Client: The target is a Roadblock/LAMTOR2 domain-containing protein from Halobacteriovorax: MVLFTLENLPKLAHEFFCEVADLSQLTNSSLFLCRSDGVPLYVKNELNSDFDDASVGALLGGVWQAARAMASFIPESSLGEEYRLSFDTSDKGIYIVPIDLSGEEVYLGLIYFNEVNPGMVKAKLRDLSWRLQEFWSLVNIKEDKSNANLFNNITDEEMDNLFAATIQ

The starting minibinder is: SKKEIEELKEAFDKVLEEYLDMAIWHIAQTGKLERLKEKFKDDEEVVREIDEILEELNKYFKPTAQKYYDRLKELRREVREAES

A model of the two together, with the target as the first chain:
Amino acid sequence: MVLFTLENLPKLAHEFFCEVADLSQLTNSSLFLCRSDGVPLYVKNELNSDFDDASVGALLGGVWQAARAMASFIPESSLGEEYRLSFDTSDKGIYIVPIDLSGEEVYLGLIYFNEVNPGMVKAKLRDLSWRLQEFWSLVNIKEDKSNANLFNNITDEEMDNLFAATIQ
Amino acid sequence: SKKEIEELKEAFDKVLEEYLDMAIWHIAQTGKLERLKEKFKDDEEVVREIDEILEELNKYFKPTAQKYYDRLKELRREVREAES
């Protein structure tokens, strides 16, 4: 199923965030797309800080993993929603959403400041994560066909997922 | 027959390829329009016209995606029947 190599992932992330995504409402913030091990795949850093991108990515990953570990103590609910992490004040904070890229564990992190509407930037980040996952799944399947038969390589579940959000 | 099965799989691949191209195009166009809308956010007439275009693109895309999905399911069913 997964066609993309690790070397292609940063290129596709760059294409999405530079050519497709609308980042205009994420002012006064830094955006990080990172693998679960903290390796950054895309960074738009507007922090005035001495930390490099990899260090911030690793810190965000560590925070996410710690929060996930704590979440194991919380009873399951019937809604089945994915966790999102928020650590903020009224106008600044950190927001992290997970993305499942066909078995590759990835997260999208936002560090924001001087924000009068944190709810709006969090909603925008969730929308970006969903659009990235959709973009990724389409491109991943399309690239797979270059070396293999699509019929044999796409599962019923994957096909259903391609259409689920659109057809509902 | 074995040839019939391969022709059905090729038809499946062609239909899916067409959908993937259209879906990627749709994501790219709506993304560009959202960026343009933010660039001209202080001009309410431009924003309104862009929103109308976005609404039309999404309105057309949904029933078209349904047709592709139905066709893909039909082709997959036909392959399974031919193999049984």

Consultant: All structures and outcomes here are computed predictions rather than measurements, and real binding may differ.

Client: Were the binder to carry Ile24Phe, Glu34Gly, Tyr68Trp and Tyr69Trp, how would it fare?

Consultant: Likely far worse, so the starting sequence stays. Originally, Ile24 lies against target Leu138 and Val139, both tyrosines touch target Phe163, and Tyr69 hydrogen-bonds to target Asp160. Larger rings may crowd these sites, but the variant cannot be placed reliably, leaving the cause uncertain.

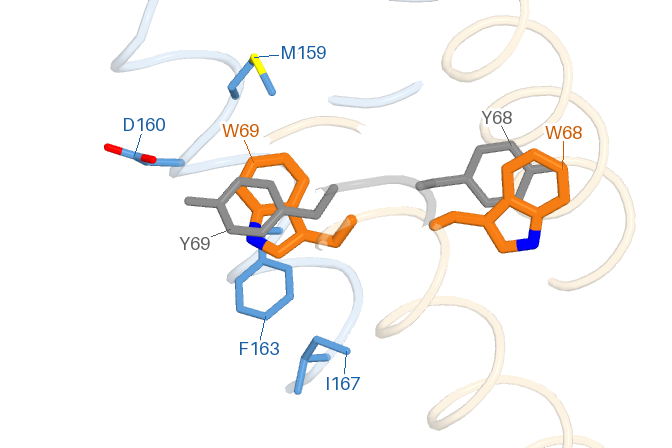
Tyr69Trp and Tyr68Trp near target Asp160 and Phe163, with old side chains gray, new ones orange and target residues blue. Dashes in these pictures mark polar contacts in a single prediction; the text follows the consensus of the predictions, so the two can differ.

Client: What does Leu20Val do to the interaction?

Consultant: It is predicted to tighten it. The shorter valine still reaches target Leu138, Ile141 and Lys142, and may let the helix settle differently: binder Leu16 gains target Ile141, although hydrogen bonds to target Arg131 disappear. This becomes the parent sequence.

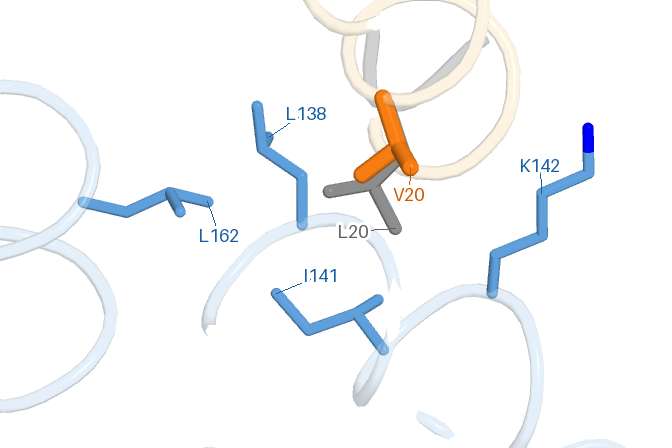
Leu20Val beside target Leu138, Ile141 and Lys142.

Client: Do Lys9Asp, Tyr19Trp and Gln66Ala make the association less stable?

Consultant: Yes, predicted stability falls, so they are dropped. Position 9 trades target Phe151 for Asn152, position 19 loses target Leu162, and Ala66 only grazes target Ile167. Each gives up nonpolar contact, so any could contribute.

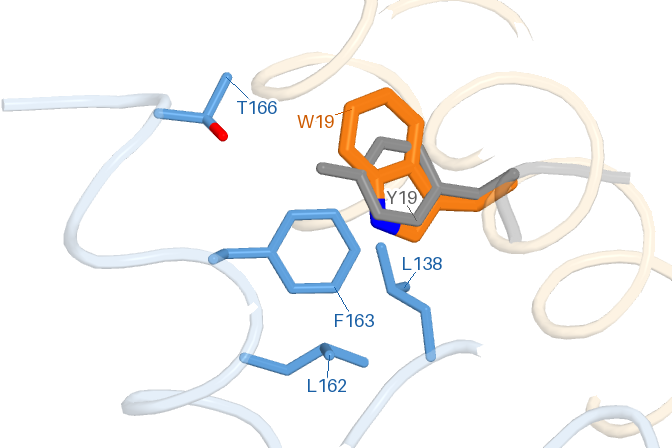
Tyr19Trp beside target Leu162 and Phe163.

Client: Would a variant with Ile24Leu and Ala28Lys lose grip?

Consultant: No, its modelled grip tightens, and both mutations join the parent sequence. Leu24 keeps target Leu138, Val139 and Lys142 and adds Phe135. Where alanine hardly reached the target, Lys28 forms salt bridges with target Glu15 and Glu19. Better shape, complementary charge or both may be responsible.

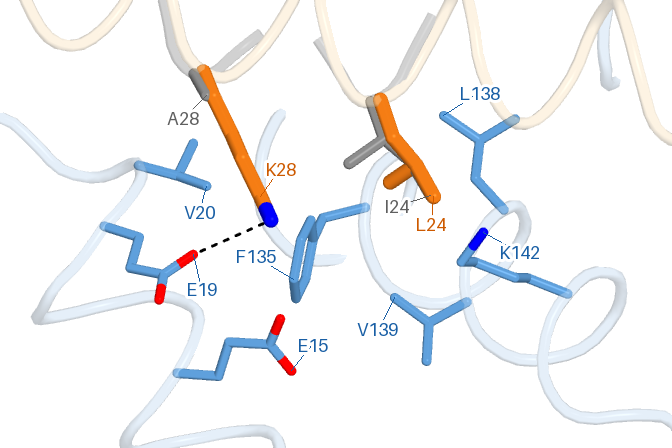
Ile24Leu and Ala28Lys with target Glu15, Glu19 and Phe135.

Client: Rate Leu16Tyr with Ala23Asp: helps, hurts or neutral?

Consultant: The pair is expected to hurt and is not kept. Tyr16 adds target Met159 and Leu162 to leucine's contacts, but Asp23 puts a charge against target Leu138, near the negative Glu134. Repulsion and the cost of burying charge could outweigh the extra packing.

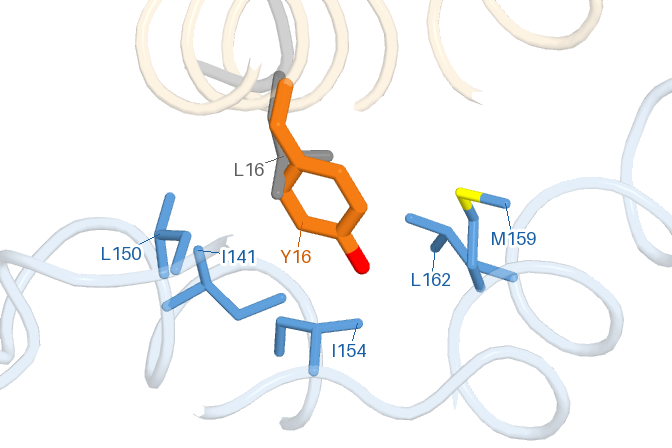
Leu16Tyr among target Ile141, Leu150, Met159 and Leu162.

Client: How would Leu24Ile, Tyr60Asp and Leu72Ala compare with the parent sequence?

Consultant: Likely on par, so the parent sequence stands. Position 24 loses target Phe135, position 72 loses target Phe163, and position 60 has no lasting contact either way. Binder Lys28 and Leu16 pick up those respective rings, perhaps compensating.

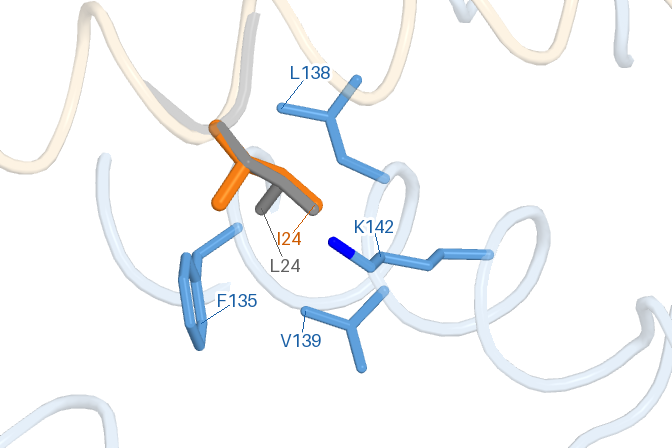
Leu24Ile beside target Phe135, Leu138 and Val139.

Client: Say what Leu16Glu and Glu38Ala do to the interaction.

Consultant: They are predicted to loosen it greatly and are discarded. Glu16 gains a salt bridge to target Lys145 but abandons Leu150 and Ile154, while Ala38 largely withdraws from target Ser24. A charge pair is probably a poor substitute for leucine's hydrophobic packing.

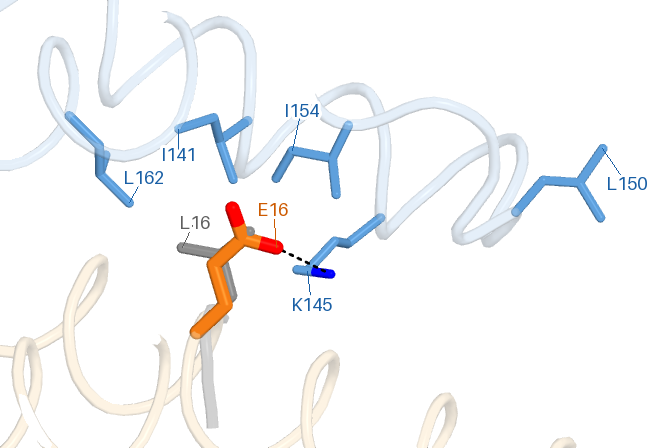
Leu16Glu with target Lys145, Leu150 and Ile154.

Client: Do Lys9Trp, Val20Trp, Tyr69Met and Arg76Phe destabilize the association?

Consultant: Yes, severely in the prediction, so none is kept. They remove Tyr69's hydrogen bond to target Asp160 and Arg76's salt bridge to target Asp156, and tryptophan may overfill valine's site. No dependable bound arrangement emerges to confirm this.

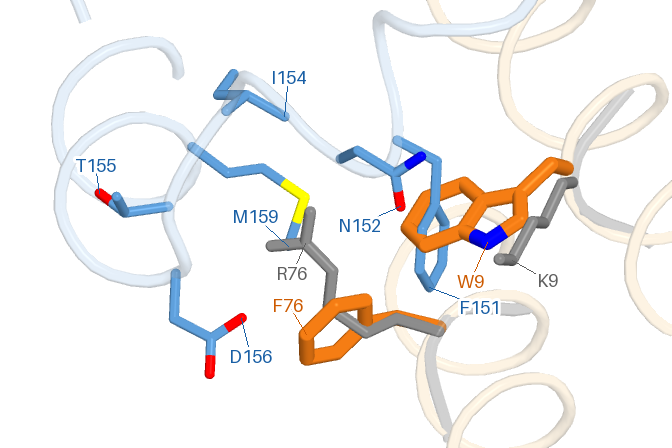
Arg76Phe and Lys9Trp, overlaid on the parent's pose, near target Phe151 and Asp156.

Client: With Thr64Ser and Tyr68Met, would the binder lose grip?

Consultant: No, its expected grip stays the same, as does the parent sequence. Position 64 has no stable partner before or after. Met68 gives up tyrosine's contact with target Phe163, suggesting that contact is dispensable.

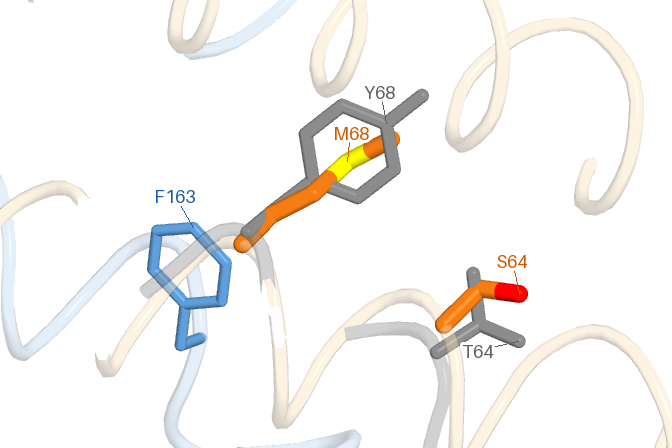
Tyr68Met and Thr64Ser with target Phe163.

Client: How do you rate Tyr19Met, Ala23Leu, Glu38Asp and Arg80Asp?

Consultant: They are predicted to hurt badly and are left behind. Position 19 loses target Leu162 and Phe163, and reversing the charge at 80 breaks a salt bridge to target Asp156. Asp38 still meets target Ser24, and Leu23 adds target Thr166, apparently without making up the loss.

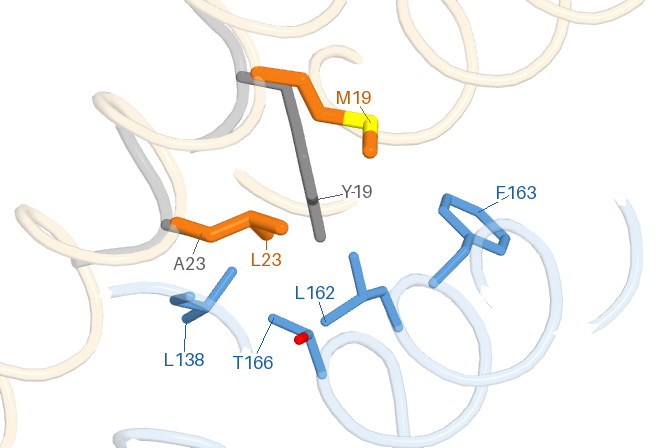
Ala23Leu and Tyr19Met near target Leu138, Leu162, Phe163 and Thr166.

Client: Were the binder to carry Glu17Leu, Ile27Met and Tyr60Asp, how would it fare?

Consultant: Likely better, and all three enter the parent sequence. Flexible Met27 keeps isoleucine's contacts with target Val20 and Glu134 and adds Arg131 and Phe135. Leu17 gives target Leu150 a nonpolar neighbour in place of an acid. Either could help, while Asp60 makes no persistent contact.

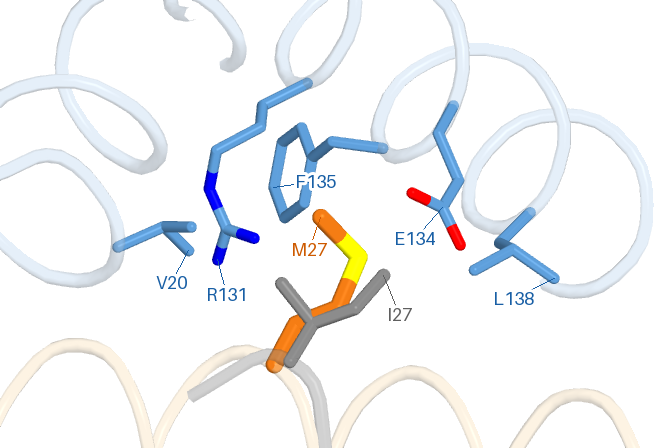
Ile27Met among target Val20, Arg131, Glu134 and Phe135.

Client: What do Lys9Phe, Asp13Glu and Arg76Pro do to the interaction?

Consultant: They loosen it sharply in the model and are rejected. Proline removes Arg76's salt bridges to target Asp156 and Asp160 and probably distorts the second helix. The other mutations alter residues that meet target Phe151. Without a trustworthy placement, the new contacts are unknown.

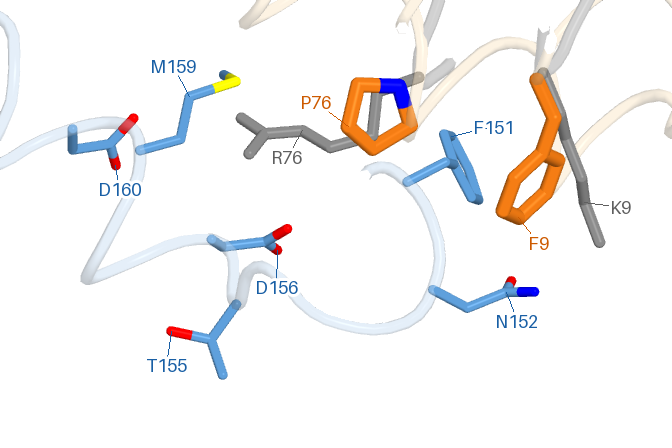
Arg76Pro and Lys9Phe, overlaid on the parent's pose, near target Phe151, Asp156 and Asp160.

Client: Does Asp42Gly make the association less stable?

Consultant: No, computed stability is about the same, and the parent sequence is retained. Neither residue engages the target consistently from this loop, which probably explains the tolerance.

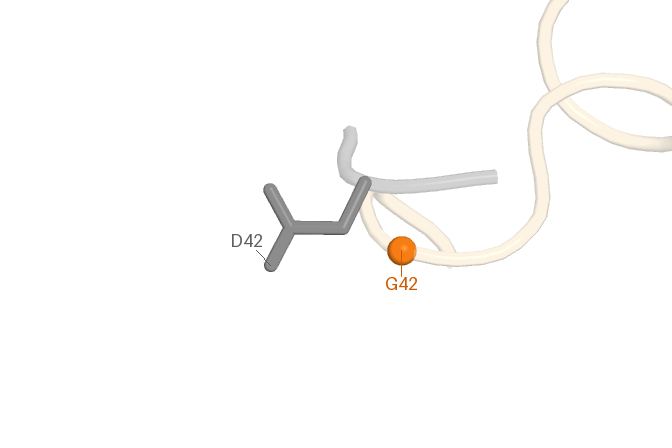
Asp42Gly, with no target residue close enough to draw.

Client: Would a variant with Phe12Trp, Glu34Lys, Glu38His and Phe61His lose grip?

Consultant: No, its grip is predicted to tighten, making it the parent sequence. The broader Trp12 keeps target Phe151, Ile154 and Met159 and adds Leu150. Lys34 rests against target Asp22, which the like-charged glutamate only brushed. His38 and His61 preserve contacts with target Ser24 and Thr166. No single mutation can take the credit.

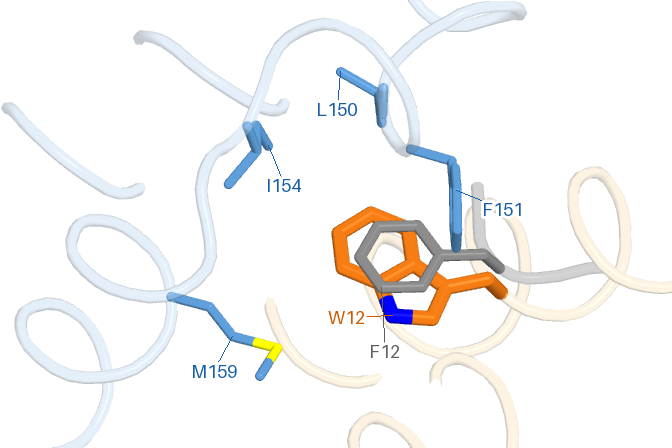
Phe12Trp among target Leu150, Phe151, Ile154 and Met159.

Client: Do Asp13Glu, Leu16Tyr and Tyr19Pro help, hurt or neither?

Consultant: They are expected to hurt greatly and are not adopted. Glu13 retains aspartate's hydrogen bonds to the target backbone, but Tyr16 shifts from target Ile141 toward Met159, and Pro19 loses target Leu162. Proline also lacks the backbone hydrogen a helix needs, making it a plausible culprit.

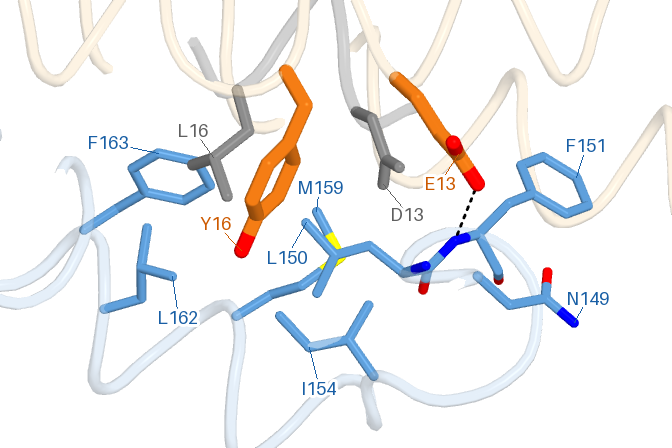
Leu16Tyr and Asp13Glu near target Leu150, Phe151 and Met159.

Client: How would Met27Arg, Arg76Ile and Val79Glu fare against the parent sequence?

Consultant: Likely on par, so nothing changes. Arg27 exchanges packing against target Arg131 and Phe135 for a salt bridge with Glu134. Ile76 loses arginine's polar bonds but touches target Met159, and position 79 stays on target Phe151. A new salt bridge from binder Lys73 to target Asp160 may offset the losses.

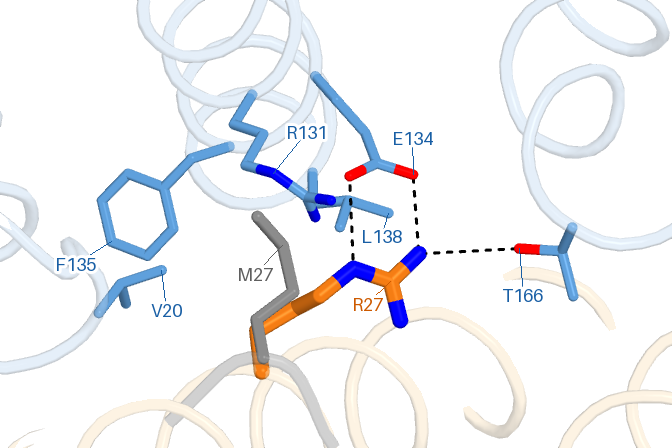
Met27Arg with target Val20, Glu134 and Thr166.

Client: Say what Met27Gly, Ala65Lys, Gln66Trp and Arg76Phe do.

Consultant: They are predicted to loosen the interaction considerably and are set aside. Glycine forfeits methionine's packing and may weaken the helix, while positions 65 and 66 lose target Thr166 and Ile167. Phe76 replaces polar bonds with nonpolar contacts, though the previous variant suggests those bonds can be spared.

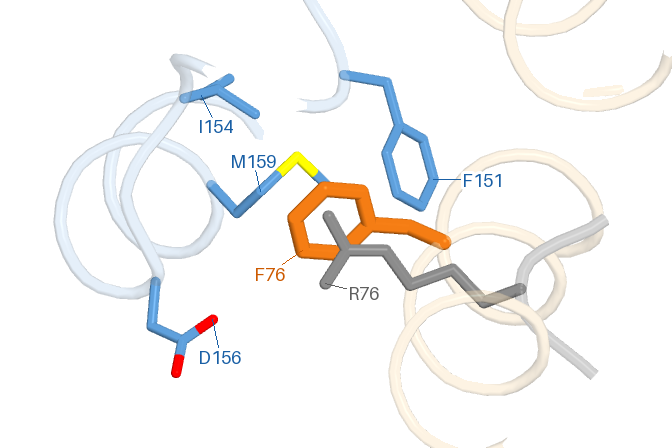
Arg76Phe near target Phe151, Ile154 and Met159, with the parent overlaid on the variant's pose.

Client: Does Arg76Lys make the association less stable?

Consultant: No, modelled stability holds, and arginine stays. Lysine loses the hydrogen bonds to the backbone of target Phe151 and Ile154, but still touches Phe151 and pairs with Asp156, which appears sufficient.

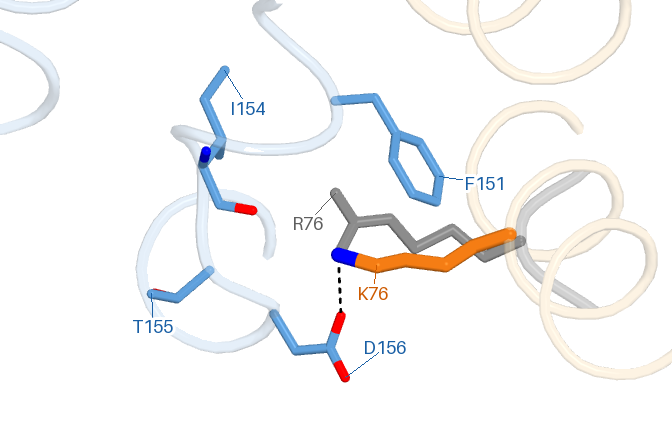
Arg76Lys beside target Phe151, Ile154 and Asp156.

Client: Which design comes out best overall?

Consultant: The one combining Phe12Trp, Glu17Leu, Leu20Val, Ile24Leu, Ile27Met, Ala28Lys, Glu34Lys, Glu38His, Tyr60Asp and Phe61His, predicted to bind far better than the start: SKKEIEELKEAWDKVLLEYVDMALWHMKQTGKLKRLKHKFKDDEEVVREIDEILEELNKDHKPTAQKYYDRLKELRREVREAES

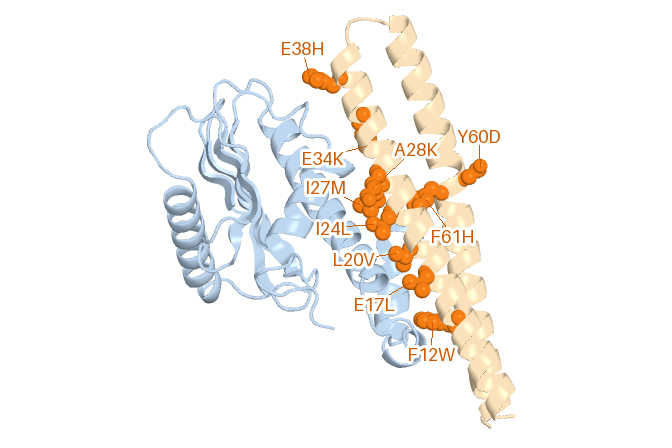
The final complex, with the target pale blue, the binder pale orange and side chains that differ from the start as orange spheres.

Client: What does this target want from a binder?

Consultant: The predictions favor a hydrophobic face on the first helix. Binder Trp12, Leu16 and Leu17 gather around target Leu150, and binder Tyr19 covers target Leu162 and Phe163. The binder's compact Val20 and Ala23, with the longer Leu24 and Met27, follow the target helix from Arg131 to Ile141. On the second helix, Tyr69 meets target Asp160 and Phe163.

They also favor positive side chains near target acids: binder Lys28 by Glu15 and Glu19, binder Lys34 by Asp22, and arginine or lysine at 76 by Asp156, although that pairing seems replaceable. They disfavor helical prolines, acids at binder positions 16 and 23, and several bulky aromatics added at once. Those warnings come from combined mutations, so the blame on any one remains an inference.